# Reshaping a minibinder against a lactose-specific EIIA protein

The target is the lactose-specific EIIA component of a Bacillota phosphotransferase system (PTS).

Target sequence: MVKKEEIQSMAFMIISYAGSSFDHFYKSIECARTGDFDSAEREMTLGKEDLKKAHESQTDMLSAETKNEDIPFSIIMTHAQDHLTMAILTERMAKEFVCLYRERGEDRKNG

Starting minibinder, 75 residues: SLTLAERRAIRRPRLDRLIAIMQKYIRLAKARIQQFEDAGADKTPLGRTILAESRYGLEKLQNMLARLQELRAGN

Folding the sequences together gives this model.
């Protein structure tokens, strides 16, 4: 049986990795906005590495849930899932922003 | 190659779709913060941390929306 403390620990792992991933993707957007596309790509890579670890932690938590029928709903579980959602969204947005800022730079240079 | 006007026309629906996505997630983030407040999250140290992290995330979503709106307006 997985105890409440173990579920909370798994949720903190998700929050930690997803939060780091989100910050890297957000930094990628900021680097791209100022035209530093090398840094934008580096931050994108770091965000993807942390997102992979967040997904692995989520998989571990889901495996623990299927073995434990009494896992209660909690604010920390909800918050952990929100962090993961935010990281996934921001990865997608960072990809779009890098493209958009490259295009703006091309328009300003060639327009 | 495409003219500036043609490039702008191609980008416009992309920007409109991304703006709509950001507006949706901003609404969801605000609703979640309200849900946590209604549950009394502000009354514990852990809940206050969760609220602070959630508000930080909301601020960053709002910044992303503002950046898309700037790109749309300059398009």
């Amino acid at each position: 049986m997985v105890k409440k403390e173990e579920i909370q620990s798994m949720a903190f792992m998700i929050i930690s990795y997803a939060g780091s991933s989100f910050d890297h993707f957000y930094k990628s957007i900021e680097c791209a906005r100022t035209g530093d596309f090398d840094s934008a790509e580096r931050e994108m890579t770091l965000g993807k590495e942390d997102l992979k670890k967040a997904h692995e932690s989520q998989t571990d938590m889901l495996s623990a849930e299927t073995k434990n029928e009494d896992i209660p709903f909690s604010i920390i579980m909800t918050h952990a899932q929100d962090h993961l959602t935010m990281a996934i969204l921001t990865e997608r947005m960072a990809k779009e922003f890098v493209c958009l800022y490259r295009e703006r730079g091309e328009d300003r240079k060639n327009g | 190659s495409l003219t500036l006007a043609e490039r702008r026309a191609i980008r416009r629906p992309r920007l409109d779709r991304l703006i709509a996505i950001m507006q949706k997630y901003i609404r969801l983030a605000k609703a979640r913060i309200q849900q946590f407040e209604d549950a009394g999250a502000d009354k514990t140290p852990l809940g206050r941390t969760i609220l602070a992290e959630s508000r930080y995330g909301l601020e960053k979503l709002q910044n992303m929306l503002a950046r898309l709106q700037e790109l749309r307006a300059g398009n």

Two binder helices lie across a helical site on the target. Its middle is largely hydrophobic, with Phe22, Tyr26, Ile29, Met86, Leu89, Met93, Phe97 and Leu100. At one end, target Ile75 and Ile76 sit near the polar His79, Asp82 and His83. At the other, target Glu103 and Asp107 meet arginines from the binder's first helix.

All structures and binding outcomes here are computed predictions, with nothing measured. Each round changes the baseline, meaning the leading design at that point.

## Round 1: Glu53→Gln and Met64→Arg

Both positions are on the binder's second helix. Glu53 hydrogen-bonds to target His79 and His83, while Met64 nestles among target Tyr26, Ile29, Thr90, Met93 and Phe97.

The pair comes out far behind in the prediction and is discarded. Gln53 preserves the hydrogen bonds. Arg64 forms a salt bridge with target Glu30, but leaves Thr90 and Met93 and approaches the positive Arg33. Placing a charge in this hydrophobic patch is the likelier cause.

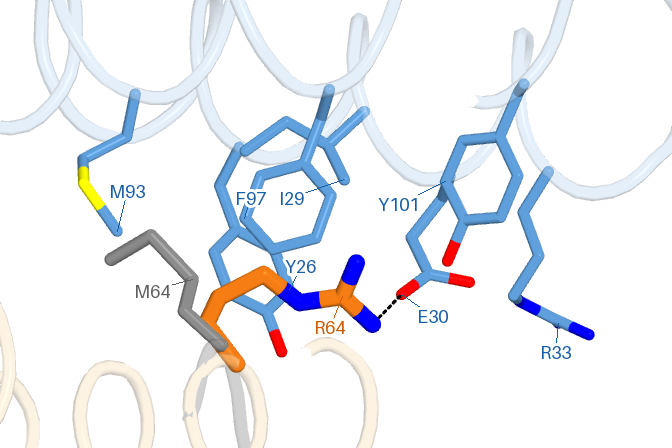
Met64→Arg near target Tyr26, Glu30, Arg33 and Phe97, with the old side chain gray, the new one orange and target residues blue. The close-ups each come from a single predicted structure, whose polar contacts are dashed; only those that persist from model to model count as bonds in the text.

## Round 2: Leu18→Val and Ile50→Thr

Leu18, on the first helix, touches target Met93 and Glu96. Ile50, on the second, rests against target Ile75, Ile76 and His79.

Predicted binding is essentially unchanged, so the baseline stays. Val18 reaches the same partners, and Thr50 gives up only Ile76. Both positions seem to accept a smaller side chain.

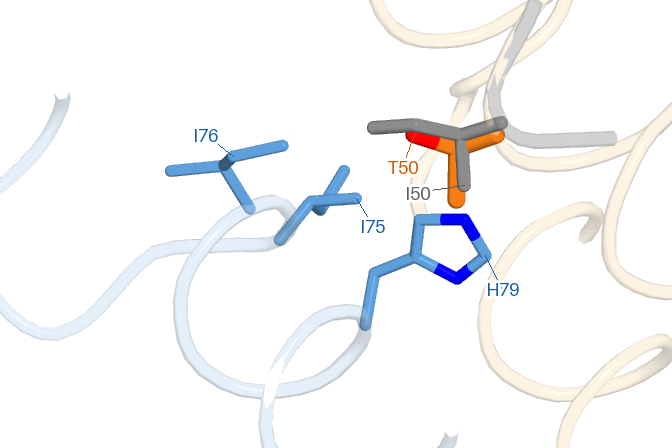
Ile50→Thr beside target Ile75, Ile76 and His79.

## Round 3: Ile21→Leu and Ile50→Phe

Ile21, on the first helix, only grazes target Leu89 and Arg92. Binder Ile50 again starts against target Ile75, Ile76 and His79.

These changes are predicted to be harmless, though no advance, and are not kept. Leu21 settles against both its neighbors, and Phe50 adds target Phe12. Extra contact alone does not guarantee a better prediction.

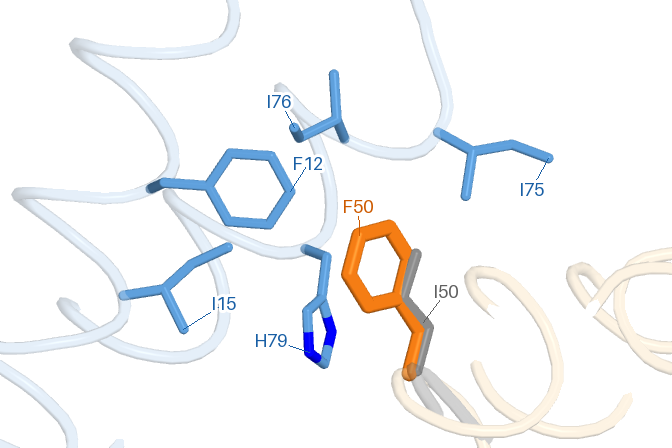
Ile50→Phe among target Phe12, Ile75, Ile76 and His79.

## Round 4: Phe36→Tyr and Leu61→Phe

Phe36, late in the first helix, lies against target Ile75, Thr78 and His79. Leu61, midway along the second, touches target Met86.

Predicted binding is improved, and both changes enter the baseline. Tyr36 trades the His79 contact for a hydrogen bond to target Asp82. Phe61 spans target Phe22, Met86 and Leu89, plausibly filling hydrophobic space that leucine leaves open. This round alone cannot divide the credit.

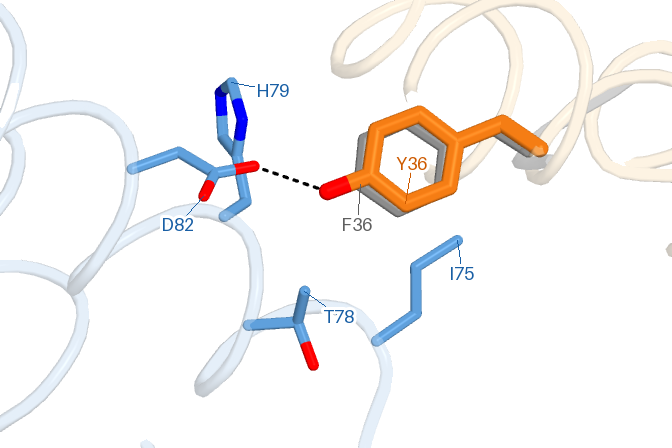
Phe36→Tyr with target Ile75, Thr78, His79 and Asp82.

## Round 5: Gly74→Ala

Gly74 sits in the binder's terminal loop and has no lasting contact with the target.

The change is predicted to be tolerated, without benefit, so glycine stays. Alanine finds no stable partner either, which probably explains the indifference.

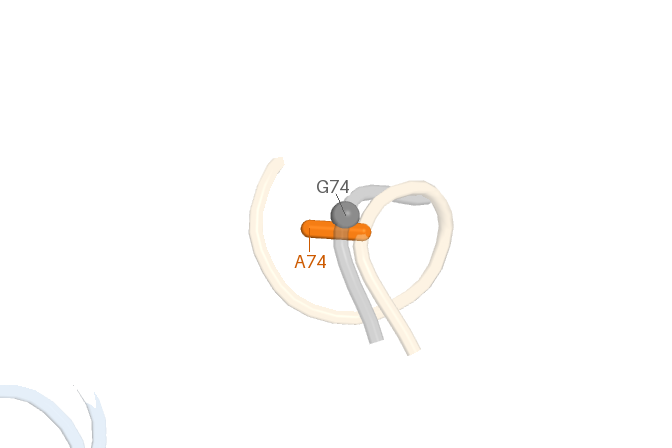
Gly74→Ala, with no target residue near enough to draw.

## Round 6: Lys60→Trp and Phe61→Tyr

On the second helix, Lys60 lies along target Phe22 and Tyr26. Its neighbor Phe61 covers target Phe22, Met86 and Leu89.

By the model, this variant is less likely to bind, and it is dropped. Trp60 adds target Ile29, Met86 and Thr90, hydrogen-bonding to the last, while Tyr61 loses Phe22. Hydrogen bonds from binder Tyr56 to target Asp23 and from binder Asn63 to target Tyr26 also disappear. Enlarging adjacent side chains may disturb the fit around them.

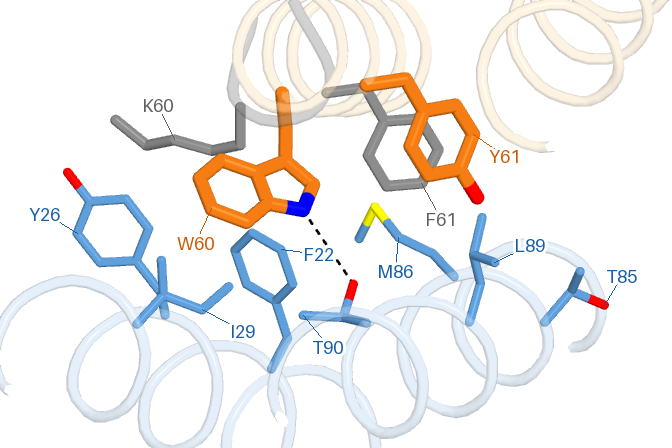
Lys60→Trp and Phe61→Tyr facing target Phe22, Tyr26, Met86, Leu89 and Thr90.

## Round 7: Leu46→Ile and Leu71→Val

These leucines occupy opposite ends of the second helix. Leu46 brushes target Ile76, while Leu71 fits against target Phe97, Leu100 and Tyr101.

Together the changes are predicted to be harmful, and the baseline holds. Ile46 meets target Phe12, and the backbone of binder Asn75 gains hydrogen bonds to target Arg104 and Arg108. Val71, however, loses target Phe97. Valine's shorter reach and weaker preference for helices could both contribute.

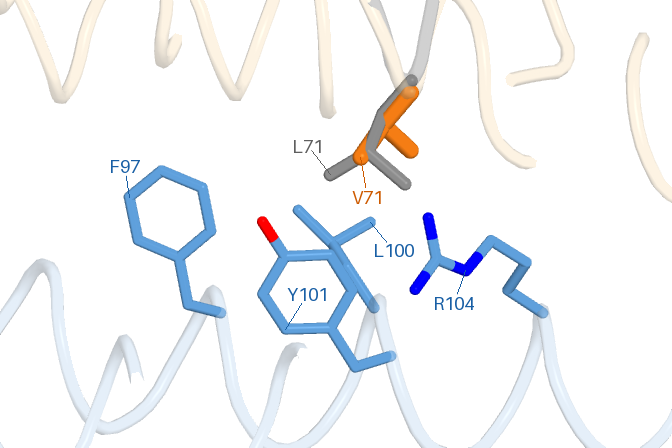
Leu71→Val near target Phe97, Leu100, Tyr101 and Arg104.

## Round 8: Leu46→Glu and Arg67→Met

Binder Leu46 has just its glancing contact with target Ile76. Farther along the second helix, Arg67 touches target Phe97 and Arg33, bringing like charges close together.

This design comes out ahead in the prediction and becomes the baseline. Glu46 has no persistent partner. Met67 keeps the arginine's contacts and adds target Ile29. Relief of charge repulsion by a long, neutral side chain is a reasonable explanation, though a contribution from Glu46 cannot be excluded.

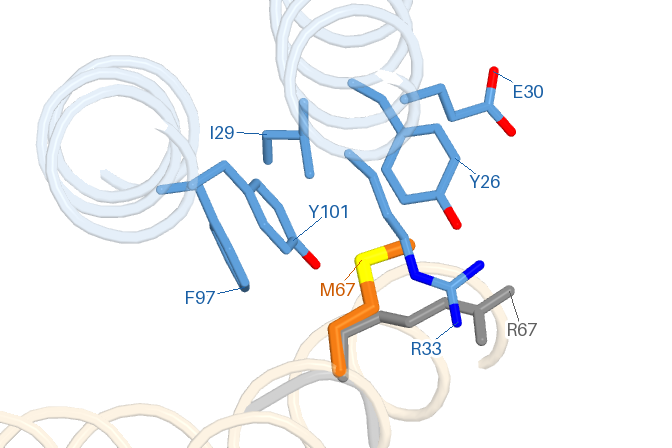
Arg67→Met beside target Ile29, Arg33 and Phe97.

## Round 9: Met22→Arg

Met22, in the middle of the binder's first helix, touches target Met93.

The model finds the variant about as likely to bind, and methionine is retained. Arg22 still contacts Met93, perhaps through the hydrocarbon portion of its side chain, which can stand in for methionine when the charged tip has somewhere to go.

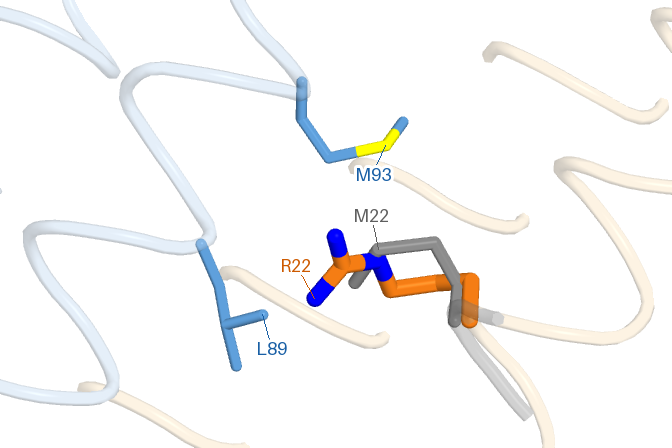
Met22→Arg next to target Leu89 and Met93.

## Round 10: Tyr36→Leu and Asn63→Phe

Binder Tyr36 now rests on target Ile75, Thr78 and His79 and hydrogen-bonds to the His79 backbone. Asn63, on the second helix, touches and hydrogen-bonds to target Tyr26.

The pair comes out about level in the prediction and is not adopted. Leu36 only skims Ile75, while Phe63 leans on Tyr26 without a hydrogen bond. Neither original bond appears essential, but the contacts do not explain why losing so much costs so little.

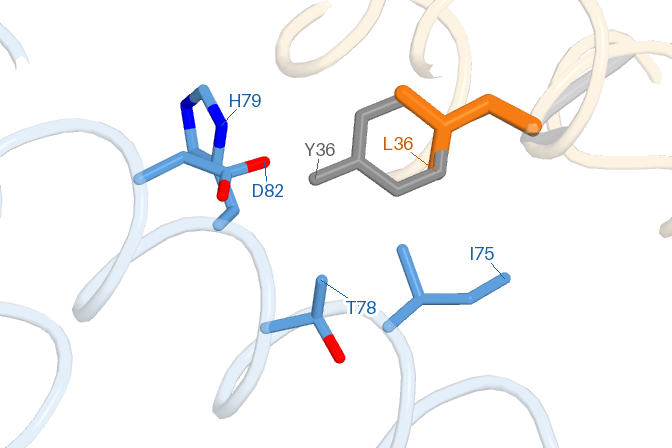
Tyr36→Leu near target Ile75, Thr78, His79 and Asp82.

## Round 11: Leu15→Trp and Leu18→Arg

A turn apart on the first helix, Leu15 contacts target Leu100, and Leu18 contacts target Met93 and Glu96.

Predicted binding is reduced, so both leucines stay. Trp15 keeps Leu100. Arg18 exchanges Met93 for Leu100 and forms a salt bridge with Glu96. Nearby, binder Arg14 loses its salt bridge to target Glu103, and binder Arg11 loses packing against target Leu100 and Glu103. The bulkier pair may displace its neighbors.

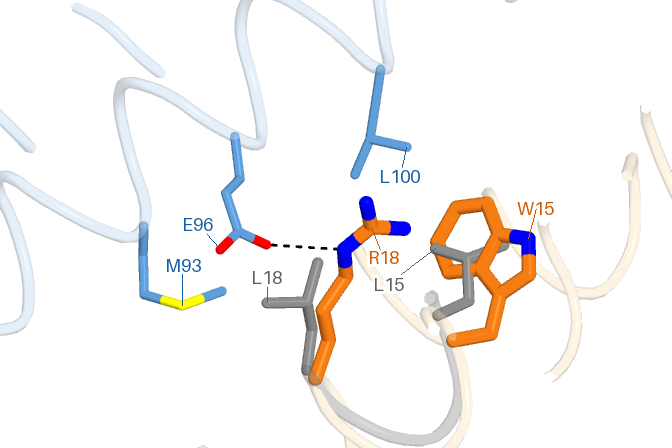
Leu15→Trp and Leu18→Arg opposite target Met93, Glu96 and Leu100.

## Round 12: Lys60→Leu and Asn63→Tyr

Binder Lys60 runs alongside target Phe22 and Tyr26, and binder Asn63 hydrogen-bonds to that same tyrosine.

The combination is predicted to be severely damaging and is rejected. Leu60 still meets both rings, but Tyr63 hardly reaches Tyr26, and binder Tyr56 loses its hold on target Phe22 and Asp23. Since round 10 tolerates losing the Asn63 hydrogen bond, suspicion falls on removing the lysine or accommodating the new tyrosine.

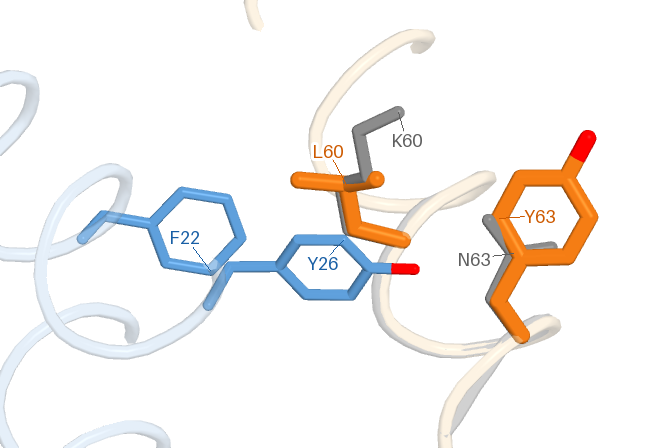
Lys60→Leu and Asn63→Tyr beside target Phe22 and Tyr26.

## Round 13: Arg14→Met

Arg14, on the first helix, forms a salt bridge with target Glu103.

Replacing it is predicted to be harmless but no help, leaving the baseline as it is. Met14 turns to target Leu100. The bridge may be dispensable because other binder arginines serve this acidic end of the site.

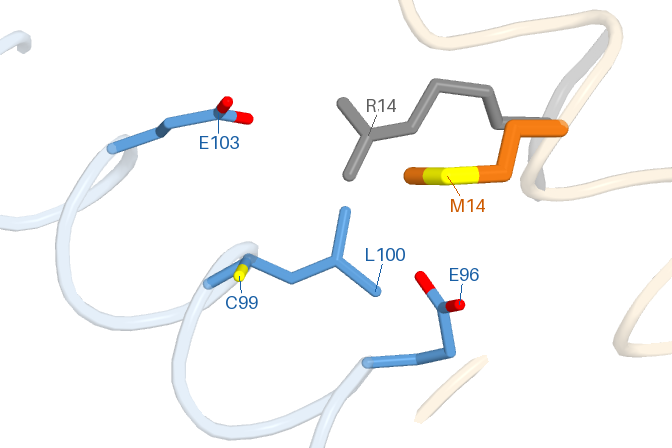
Arg14→Met near target Glu96, Leu100 and Glu103.

## Round 14: Met22→Leu and Lys60→Met

Binder Met22 touches target Met93, while binder Lys60 contacts target Phe22 and Tyr26.

The variant comes out behind in the prediction and is set aside. Leu22 nearly loses Met93, whereas Met60 retains both rings. Leucine's shorter reach could be responsible, as could the missing lysine charge, although the contacts reveal no specific role for that charge.

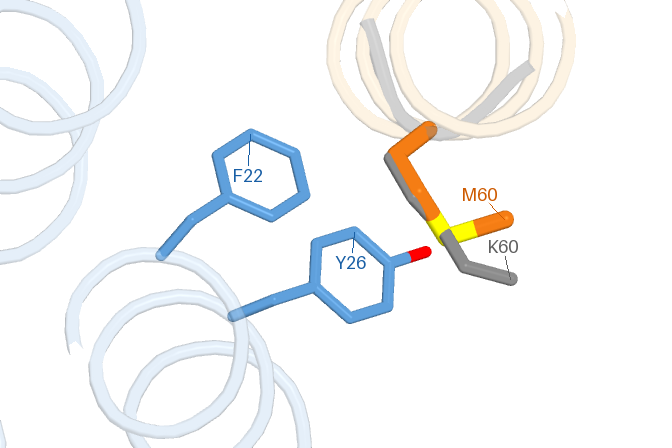
Lys60→Met alongside target Phe22 and Tyr26.

## Round 15: Tyr25→Met and Phe61→His

Tyr25 on the first helix and Phe61 on the second converge on target Leu89. Phe61 also touches target Phe22 and Met86.

With these changes the design is less likely to bind, by the model, so neither is kept. Met25 maintains the Leu89 contact, but His61 loses it. A smaller, more polar ring probably suits this hydrophobic surface less well, though removing Tyr25 may also matter.

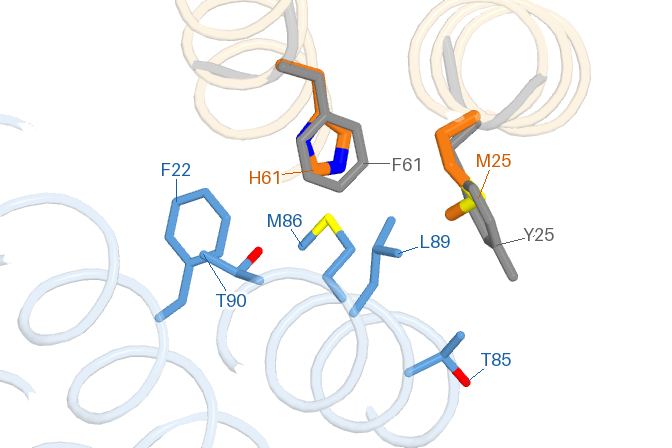
Tyr25→Met and Phe61→His around target Phe22, Met86 and Leu89.

## Round 16: Arg14→Asn and Glu53→His

Binder Arg14 pairs with target Glu103. Across the interface, binder Glu53 hydrogen-bonds to target His79.

Predicted binding stays about the same, as does the choice of baseline. Asn14 has only faint contact with target Glu96, which gains a salt bridge from binder Arg17. His53 lies against target His79 and His83. These new interactions may offset the lost ones.

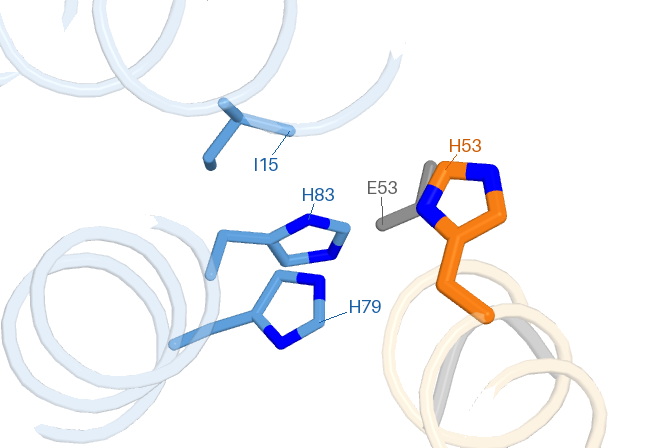
Glu53→His with target Ile15, His79 and His83.

## Round 17: Tyr36→Phe

This change restores the starting residue. Binder Tyr36 contacts target Ile75, Thr78 and His79, with a hydrogen bond to the His79 backbone.

The reversal is predicted to be advantageous and joins the baseline. Phe36 keeps the same packing partners without the bond, and binder Ala39 now reaches target Ile75. The hydroxyl's hydrogen bond may not repay the cost of shedding water. This also suggests that Phe61 drives the gain in round 4, although the surrounding sequence differs.

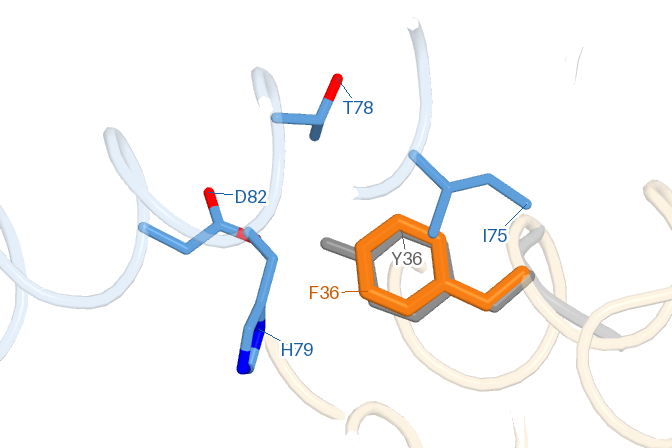
Tyr36→Phe beside target Ile75, Thr78, His79 and Asp82.

## The resulting design

The best design overall comes from round 17 and carries Leu46→Glu, Leu61→Phe and Arg67→Met. It comes out far ahead of the start in the prediction, with a confidently modelled interface in which binder Glu70 also forms a salt bridge with target Arg33.

Final sequence: SLTLAERRAIRRPRLDRLIAIMQKYIRLAKARIQQFEDAGADKTPEGRTILAESRYGLEKFQNMLAMLQELRAGN

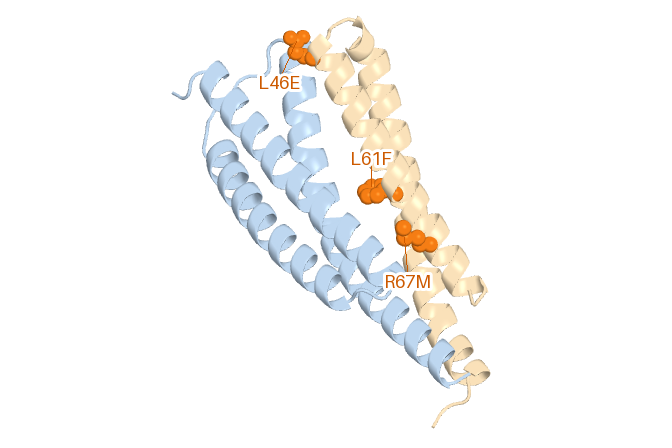
The final complex, with the target pale blue, the binder pale orange and side chains that differ from the start as orange spheres.

## What this target wants from a binder

The predictions favor a hydrophobic face on the binder's second helix. Phe61 supplies a nonpolar ring for target Phe22, Met86 and Leu89. Binder Met64 and Met67 offer flexible, neutral chains to target Ile29 and Phe97, and binder Leu71 has the length to reach Phe97 too. On the first helix, Phe36 is preferred to tyrosine, while Leu15, Leu18, Met22 and Tyr25 cover the target's strip of Leu89, Met93 and Leu100.

Around this core, the favored design pairs binder Arg7, Arg11 and Arg32 with target acids, and binder Tyr56 with target Asp23. Binder positions 14, 50 and 53 appear more permissive. Lys60 is worth keeping, since every variant replacing it falls behind, though always alongside another change.

The predictions argue against positive charge near target Arg33, polar rings at binder position 61, and added bulk at positions 15 and 18 together, all inferred from paired changes. They tend to favor a well-fitted nonpolar side chain over a new hydrogen bond or salt bridge that comes at its neighbors' expense.